# Editing a minibinder against 7,8-dihydroneopterin aldolase

Target, 7,8-dihydroneopterin aldolase from Gammaproteobacteria: MTQDIVFIEALKVDTVIGVYEWEKTIQQTLQFDVEMRTDTRQAAQIDDLSKTVDYAEVADDIVSLAKENQVELIETVAEMVAKKVLADYPVESIKIKLRKLGAVASTKSVGVIIERNKHSYE

Starting binder: GEQESESEKLFKEILKYFKKILKSDDEDERKTYLENLIAALERFSETSDDEEWKEQVKILAEIILYYLEAFPGLEEQHRRTAEIAKR

Backbone model:
């Protein structure tokens, strides 16, 4: 198991999320922090993007998943992202921290941290 | 038909002005909408005893405060909104 991580930090996506009907009439910002465990040595040896995780493509997939799916729970969004990345990229494991910005009713941030690997969806 | 409560009416008014702020390209217009929003929020704070609507107003107010930070020239209104939302 590799120690290398490719990461995306503070990716913001404006989308519809939440359980209340009025939330469906506004957009809210979700913030993703993603760590993808993958071996980067081959890509570095030959300077070849096709030998590592293309974080720009991953970011585009995250944006698409968050915007195209009308789900109520951030847990569901995080699970969909993990499943997609593990299926489509050479990622051994993924850690996702997902926050719903602006929806803190007190001083507490609302979010979920999940960690998944290739065996999570067998 | 079904009658809309005062709490629901005020909630919808707050939401309406928030949406107008987000769509406006004019700083003075946004400030006017925000003053109307604050007035509705203040009336809600003074008059509503409906716990379901109070919880939703708290959520909406936090959303409003977050997105207002993107707009210059509204710092005073932001502070007033935050003060009322704590009630």
């Amino acid at each position: 198991m590799t120690q290398d991580i490719v990461f995306i930090e503070a990716l913001k996506v404006d989308t519809v999320i939440g359980v209340y009907e009025w939330e469906k009439t506004i957009q809210q910002t979700l913030q993703f922090d993603v760590e993808m465990r993958t071996d980067t040595r081959q890509a570095a040896q030959i300077d070849d993007l096709s030998k590592t995780v293309d974080y720009a493509e991953v970011a585009d997939d995250i944006v698409s998943l968050a915007k195209e799916n009308q789900v109520e729970l951030i847990e569901t969004v995080a699970e969909m992202v993990a499943k997609k990345v593990l299926a489509d990229y050479p990622v051994e494991s993924i850690k996702i921290k997902l926050r719903k910005l602006g929806a803190v009713a007190s001083t507490k941030s609302v979010g979920v941290i999940i960690e998944r690997n290739k065996h999570s969806y067998e | 038909g079904e009658q809309e409560s005062e709490s629901e009416k005020l909630f919808k008014e707050i939401l309406k002005y928030f949406k107008k702020i987000l769509k406006s390209d004019d700083e003075d217009e946004r400030k006017t909408y925000l003053e109307n929003l604050i007035a509705a929020l203040e009336r809600f704070s003074e008059t509503s005893d409906d716990e379901e609507w109070k919880e939703q107003v708290k959520i909406l107010a936090e959303i409003i405060l977050y997105y207002l930070e993107a707009f210059p020239g509204l710092e005073e209104q932001h502070r007033r909104t935050a003060e009322i939302a704590k009630r």

All structures and binding effects here are computed estimates, untested by experiment.

## The Trp22 region and the 101–105 loop of the target

Q: How does binder p.Lys19Leu + p.Ile59Val + p.Glu62Lys compare with the starting design?

A: It is predicted to bind more weakly. On helix 1, Lys19 hydrogen-bonds to target Thr25 and packs against Thr25 and Ile26, whereas leucine only grazes them. On helix 3, Val59 still meets target Trp22, and Lys62 adds target Ala103 to its Val104 and Ala105 contacts. The lost hydrogen bond may matter, but the edits are not separated. The start remains the running best.

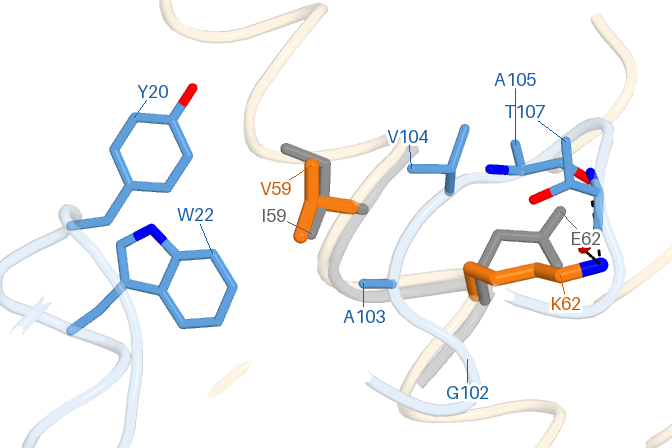
Binder p.Glu62Lys and p.Ile59Val near target Trp22 and Gly102–Ala105, with old side chains gray, new ones orange and target residues blue. Here and below, any dashes link polar atoms that lie close in one sampled model; a bond that most other predictions lack is treated as absent in the text.

Q: What does binder p.Phe11Tyr + p.Tyr66Trp do?

A: The pair is predicted to be strongly deleterious. Phe11 on helix 1 rests against target Trp22, and Tyr66 on helix 3 against target Leu101 and Gly102. The candidate has no reliable pose, so either the added hydroxyl or the larger ring system could be responsible.

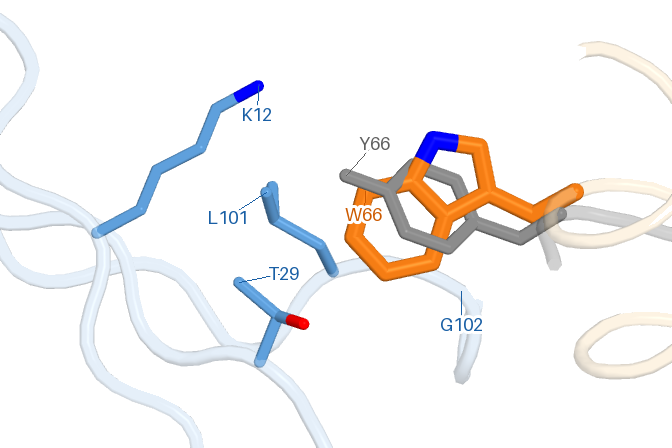
Binder p.Tyr66Trp, overlaid on the earlier pose, near target Thr29, Leu101 and Gly102.

Q: What about binder p.Glu62Lys alone?

A: It is predicted to be neutral and is not kept. Like glutamate, lysine lies against target Val104 and Ala105, and it also reaches Gly102. Charge seems unimportant beside this uncharged stretch, which points to the other edits as the first candidate's problem.

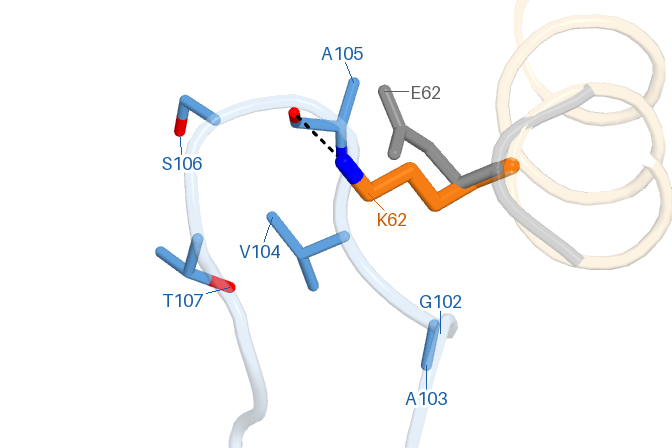
Binder p.Glu62Lys beside target Gly102–Thr107.

Q: How does binder p.Glu62Tyr fare?

A: No real change in binding is expected, so the start stays. The ring covers target Ala103 as well as Val104 and Ala105. Elsewhere, binder Gln56 gains packing with target Trp22, while binder Lys19 loses target Ile26. Extra bulk here apparently brings no net benefit.

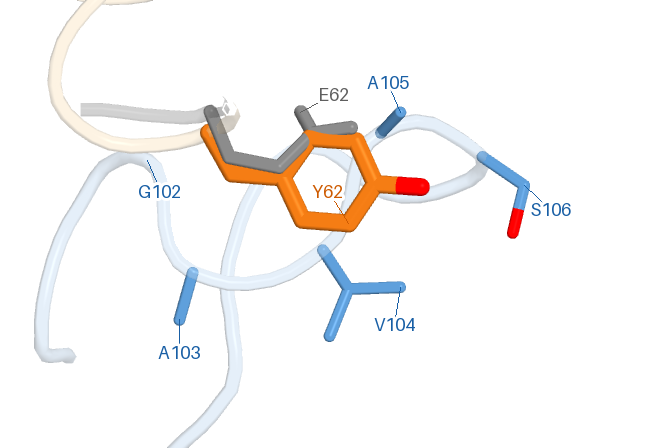
Binder p.Glu62Tyr beside target Gly102–Ser106.

Q: What is the effect of binder p.Leu15Arg?

A: It is expected to hurt severely. Leu15 on helix 1 packs against target Trp22, and with arginine the model finds no dependable placement. A long, charged side chain probably suits this hydrophobic contact poorly.

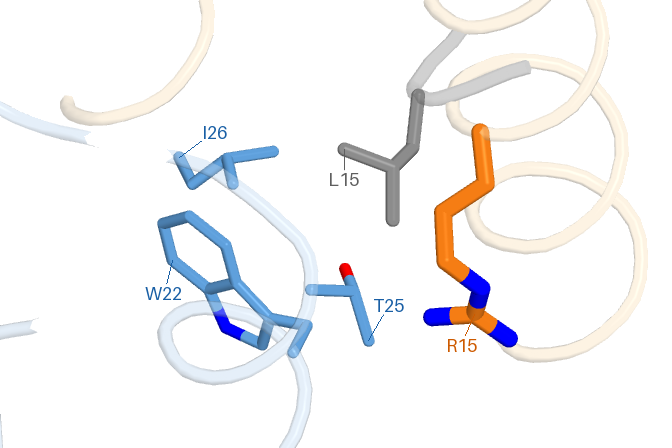
Binder p.Leu15Arg, overlaid on the earlier pose, near target Trp22, Thr25 and Ile26.

Q: How does binder p.Glu55Arg + p.Ile59Asn + p.Leu60Val compare?

A: This candidate is predicted to bind much more weakly. On helix 3, Glu55 only brushes target Tyr20, while Ile59 and Leu60 press against target Trp22. Shrinking both may leave the tryptophan poorly covered, but the new complex is too uncertain to single out an edit.

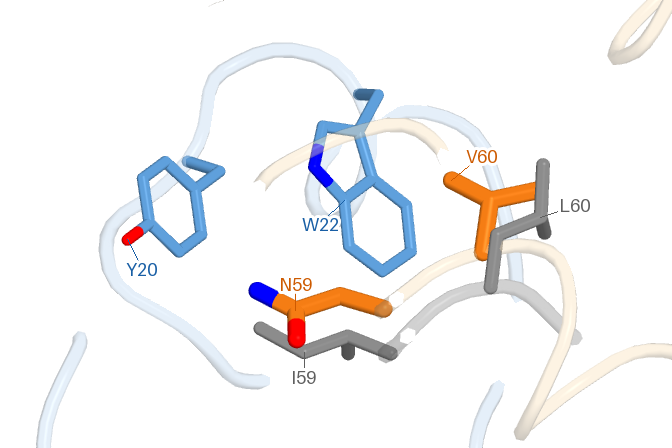
Binder p.Ile59Asn and p.Leu60Val near target Tyr20 and Trp22.

Q: What follows from binder p.Leu60Phe + p.Tyr67Val?

A: A strongly deleterious effect is predicted, with no trustworthy pose. Tyr67 on helix 3 hydrogen-bonds to target Thr29, including its backbone, which a valine side chain cannot do. Phenylalanine might also crowd target Trp22 where Leu60 fits. Either could explain the loss.

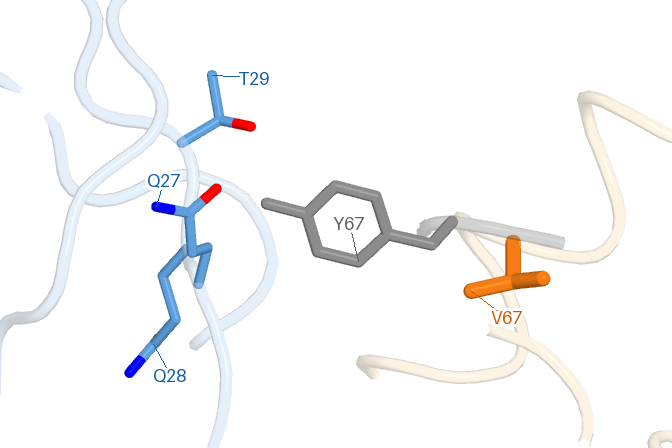
Binder p.Tyr67Val, overlaid on the earlier pose, near target Gln27–Thr29.

Q: What does binder p.Glu62Ser do?

A: It is expected to help greatly and becomes the running best. Serine keeps the packing against target Val104 and Ala105 and adds hydrogen bonds to the backbone of Gly102 and Ala105. Loops often expose backbone groups, and a short hydroxyl side chain seems able to engage these where glutamate, lysine and tyrosine do not.

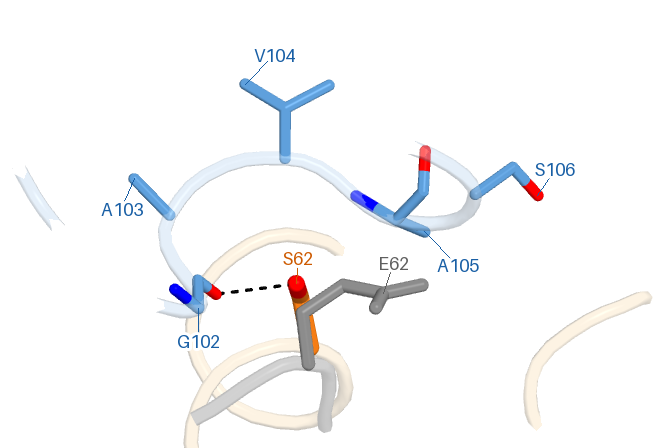
Binder p.Glu62Ser beside target Gly102–Ser106.

## The target surface from Tyr20 to Thr29

Q: With Ser62 in place, how does binder p.Ile63Asn fare?

A: It is predicted to be deleterious. Ile63 on helix 3 packs against target Trp22, Ile26 and Gln28. Asparagine preserves the backbone-to-backbone hydrogen bond with target Gly102 but gives up that packing, suggesting that the hydrophobic side chain contributes in its own right.

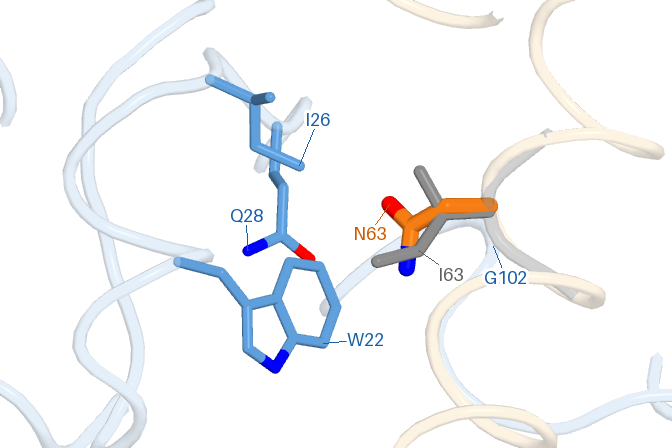
Binder p.Ile63Asn among target Trp22, Ile26, Gln28 and Gly102.

Q: How does binder p.Leu22Gln + p.Gln56His + p.Ile59Gln compare with the running best?

A: It is predicted to bind more tightly, and all three edits carry forward. Leu22 on helix 1 has no steady contact, whereas Gln22 packs against target Gln27 and hydrogen-bonds to its backbone. On helix 3, His56 keeps glutamine's contact with target Tyr20 and hydrogen bond to Trp22, adding packing against that tryptophan. Gln59 gives up isoleucine's contact with target Tyr20, retains Trp22 and hydrogen-bonds to Glu23.

Elsewhere, binder Phe18 gains target Ile26, and binder Tyr66 gains packing with target Thr29 and a hydrogen bond to Lys12. Binder Lys19 loses its hydrogen bond to target Thr25, and binder Ser62 and Tyr67 lose theirs to the backbone of target Ala105 and Thr29, respectively. Well-placed polar groups plausibly tip the balance, though no edit can take sole credit.

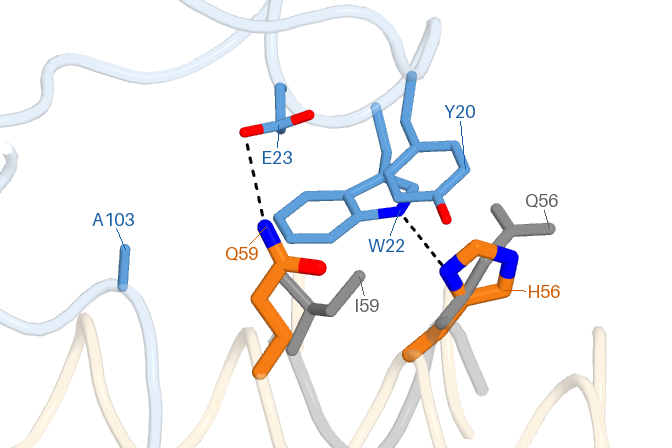
Binder p.Ile59Gln and p.Gln56His near target Tyr20, Trp22 and Glu23.

Q: What is the effect of binder p.Phe11Ser + p.Leu15Ile + p.Lys19Ala?

A: These helix 1 edits are expected to hurt badly. Ser11 loses phenylalanine's contact with target Trp22, although Ile15 keeps leucine's. Ala19 hardly reaches target Thr25 and Ile26, where lysine packs. New contacts from binder Gln22 to target Ile26 and binder Trp53 to target Trp22 apparently cannot offset the lost surface.

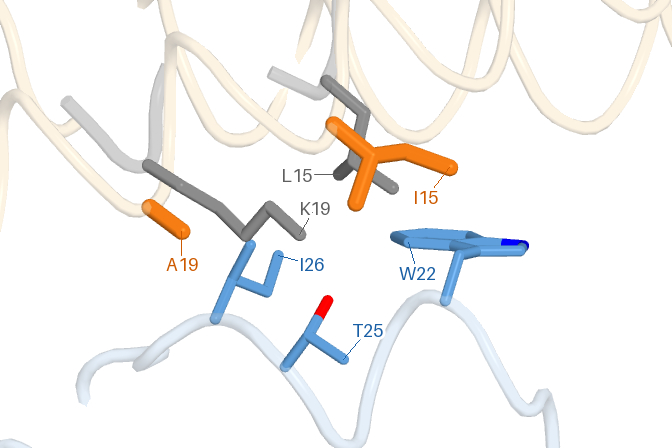
Binder p.Leu15Ile and p.Lys19Ala near target Trp22, Thr25 and Ile26.

Q: How does binder p.Gln22Glu + p.Leu60Tyr fare?

A: Much weaker binding is predicted, and the pose becomes uncertain. Glutamate lacks the amide donor that binder Gln22 may offer to the backbone of target Gln27. Tyrosine is bulkier and more polar than Leu60 beside target Trp22. Their effects cannot be told apart.

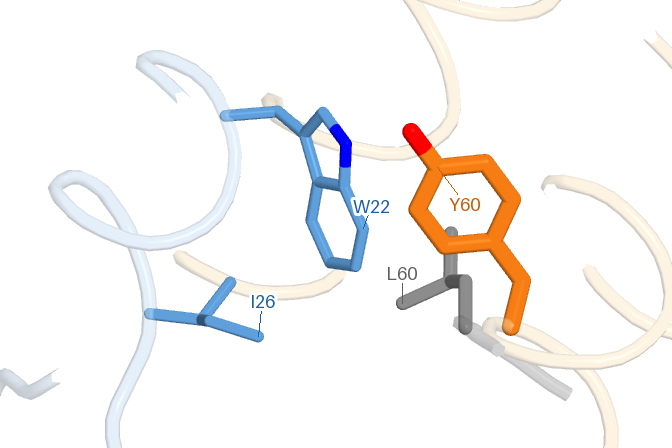
Binder p.Leu60Tyr, overlaid on the earlier pose, near target Trp22 and Ile26.

Q: And binder p.Leu15Ala + p.Gln22Met + p.Leu60Gln?

A: The combination is predicted to be highly deleterious, with no credible docking. Both leucines pack against target Trp22; one shrinks and the other turns polar. Methionine also cannot reproduce glutamine's hydrogen bond to target Gln27. Any of these could contribute.

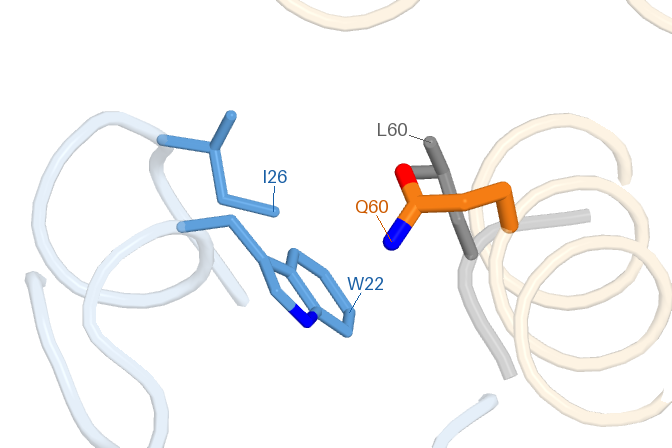
Binder p.Leu60Gln, overlaid on the earlier pose, near target Trp22 and Ile26.

Q: What does binder p.Phe11Asp do?

A: It is expected to hurt sharply and leaves no settled pose. A small, charged group replaces the ring that meets target Trp22. Together with the candidates containing tyrosine or serine here, this suggests a need for a large, nonpolar side chain.

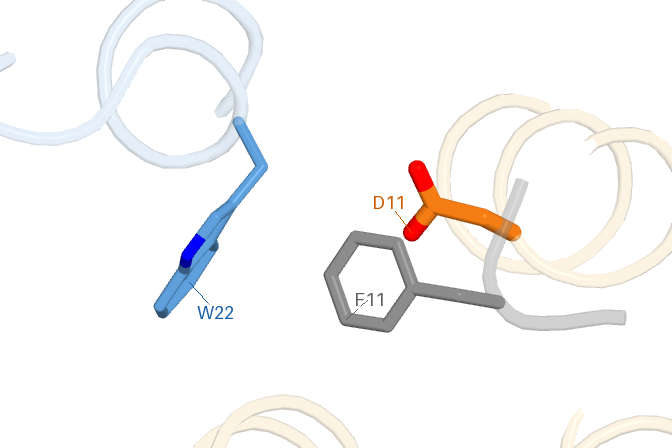
Binder p.Phe11Asp beside target Trp22.

Q: How does binder p.Leu15Tyr + p.His56Ala + p.Gln59Trp compare?

A: It is predicted to bind far more weakly, without a dependable placement. All three original residues touch target Trp22. Alanine removes the ring and hydrogen bond of His56, the larger aromatics may crowd the site, and Gln59's link to target Glu23 is put at risk. The cause remains unresolved.

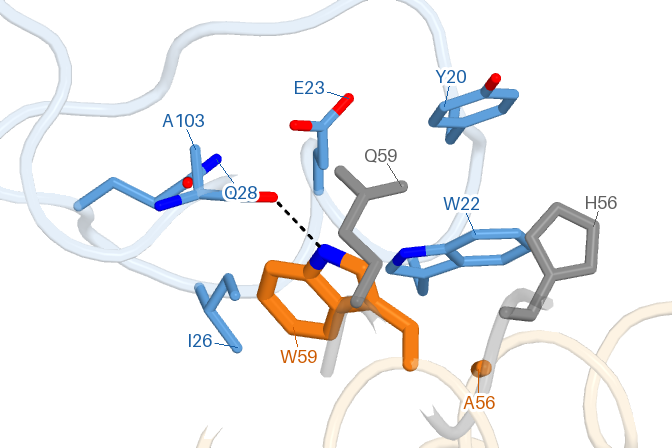
Binder p.Gln59Trp and p.His56Ala near target Tyr20, Trp22 and Glu23.

Q: What follows from binder p.Leu15Met + p.Phe18Tyr + p.Gln59Phe?

A: The predicted effect is strongly deleterious. On helix 1, Met15 retains target Trp22 and Tyr18 retains target Ile26. Phe59 spreads across target Tyr20, Trp22, Glu23 and Ala103 but lacks the Glu23 hydrogen bond. Binder Lys19 and Ile63 lose packing with target Ile26, as does binder Gln22 with target Gln27. Broader contact in one place may disturb the fit elsewhere.

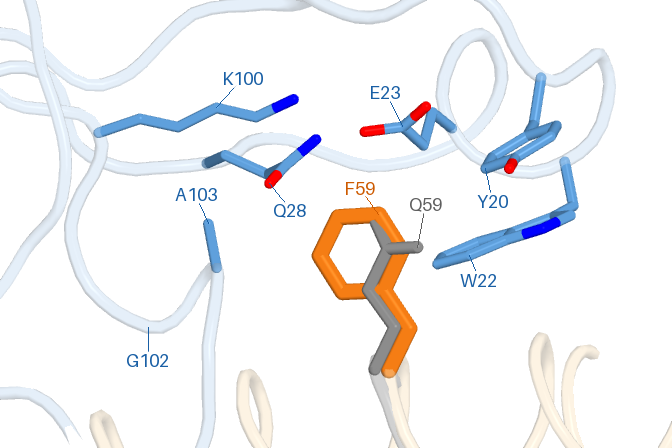
Binder p.Gln59Phe near target Tyr20, Trp22, Glu23 and Ala103.

Q: What is the effect of binder p.Gln59Asn?

A: It is expected to hurt. Asparagine still packs against target Trp22 but loses the hydrogen bond to Glu23. Since it has the same amide on a side chain one methylene shorter, reach is the likely difference.

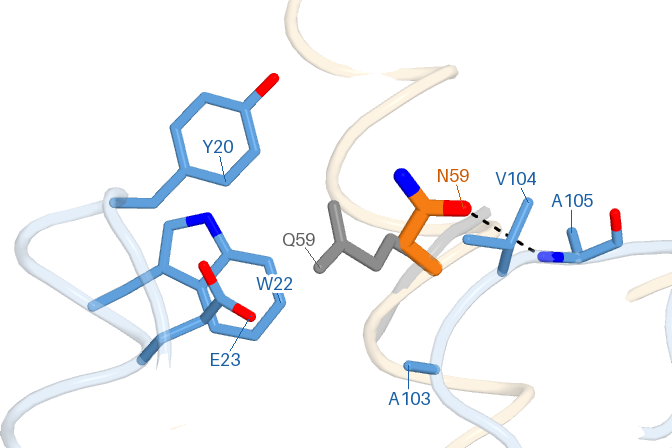
Binder p.Gln59Asn near target Tyr20, Trp22 and Glu23.

Q: How does binder p.Lys19Ile + p.Leu41Tyr fare?

A: The pair is predicted to be beneficial and becomes the running best. Lys19, already without its hydrogen bond, packs against target Thr25 and Ile26; isoleucine keeps only Thr25. Position 41 on helix 2 makes no steady target contact with either residue. The contacts do not explain the gain, and neither edit is tried alone.

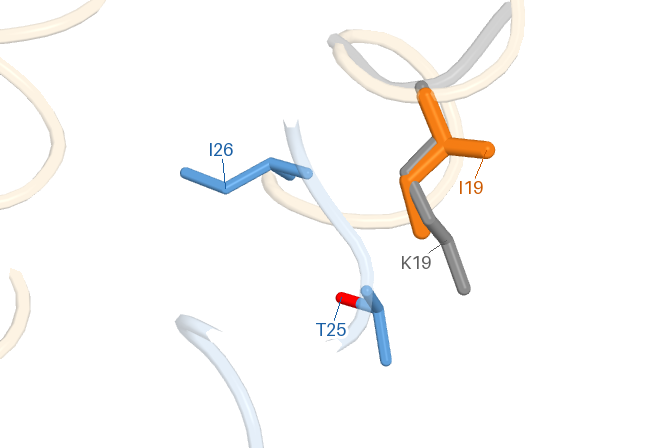
Binder p.Lys19Ile near target Thr25 and Ile26.

## The interface as a whole

The overall best carries binder p.Lys19Ile + p.Leu22Gln + p.Leu41Tyr + p.Gln56His + p.Ile59Gln + p.Glu62Ser. It has a confidently modeled interface and is predicted to bind much more tightly than the start.

Final binder: GEQESESEKLFKEILKYFIKIQKSDDEDERKTYLENLIAAYERFSETSDDEEWKEHVKQLASIILYYLEAFPGLEEQHRRTAEIAKR

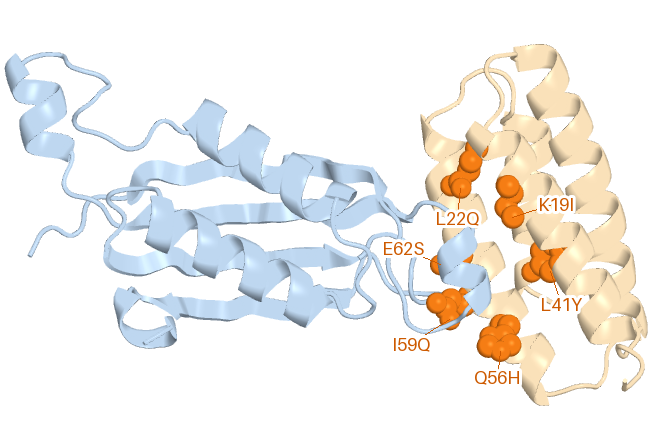
The final complex, with the target pale blue, the binder pale orange and side chains that differ from the start as orange spheres.

The predictions favor a hydrophobic cradle for target Trp22, built from binder Phe11, Leu15, Leu60 and Ile63. Single edits support nonpolar side chains at 11, 15 and 63; the case for Leu60 rests on combined edits. Binder Phe18 and Ile19 extend the packing to target Ile26 and Thr25, and Tyr66 covers target Thr29, Leu101 and Gly102.

Around this core, the predictions favor polar side chains of the right length. The clearest are a small serine at binder position 62, bonding to the backbone of target Gly102, and a glutamine at 59, long enough to reach target Glu23. Binder His56 against target Tyr20 and Trp22, and binder Gln22 at the backbone of target Gln27, fit this pattern but are supported only as part of a group.

The models argue against charge at binder positions 11 and 15, a small polar residue at 63, and shortening Gln59. Bulk is no substitute for fit: tyrosine at 62 brings no predicted gain, and every candidate that adds a large aromatic at 15, 59 or 60, always alongside other edits, is predicted to bind much more weakly.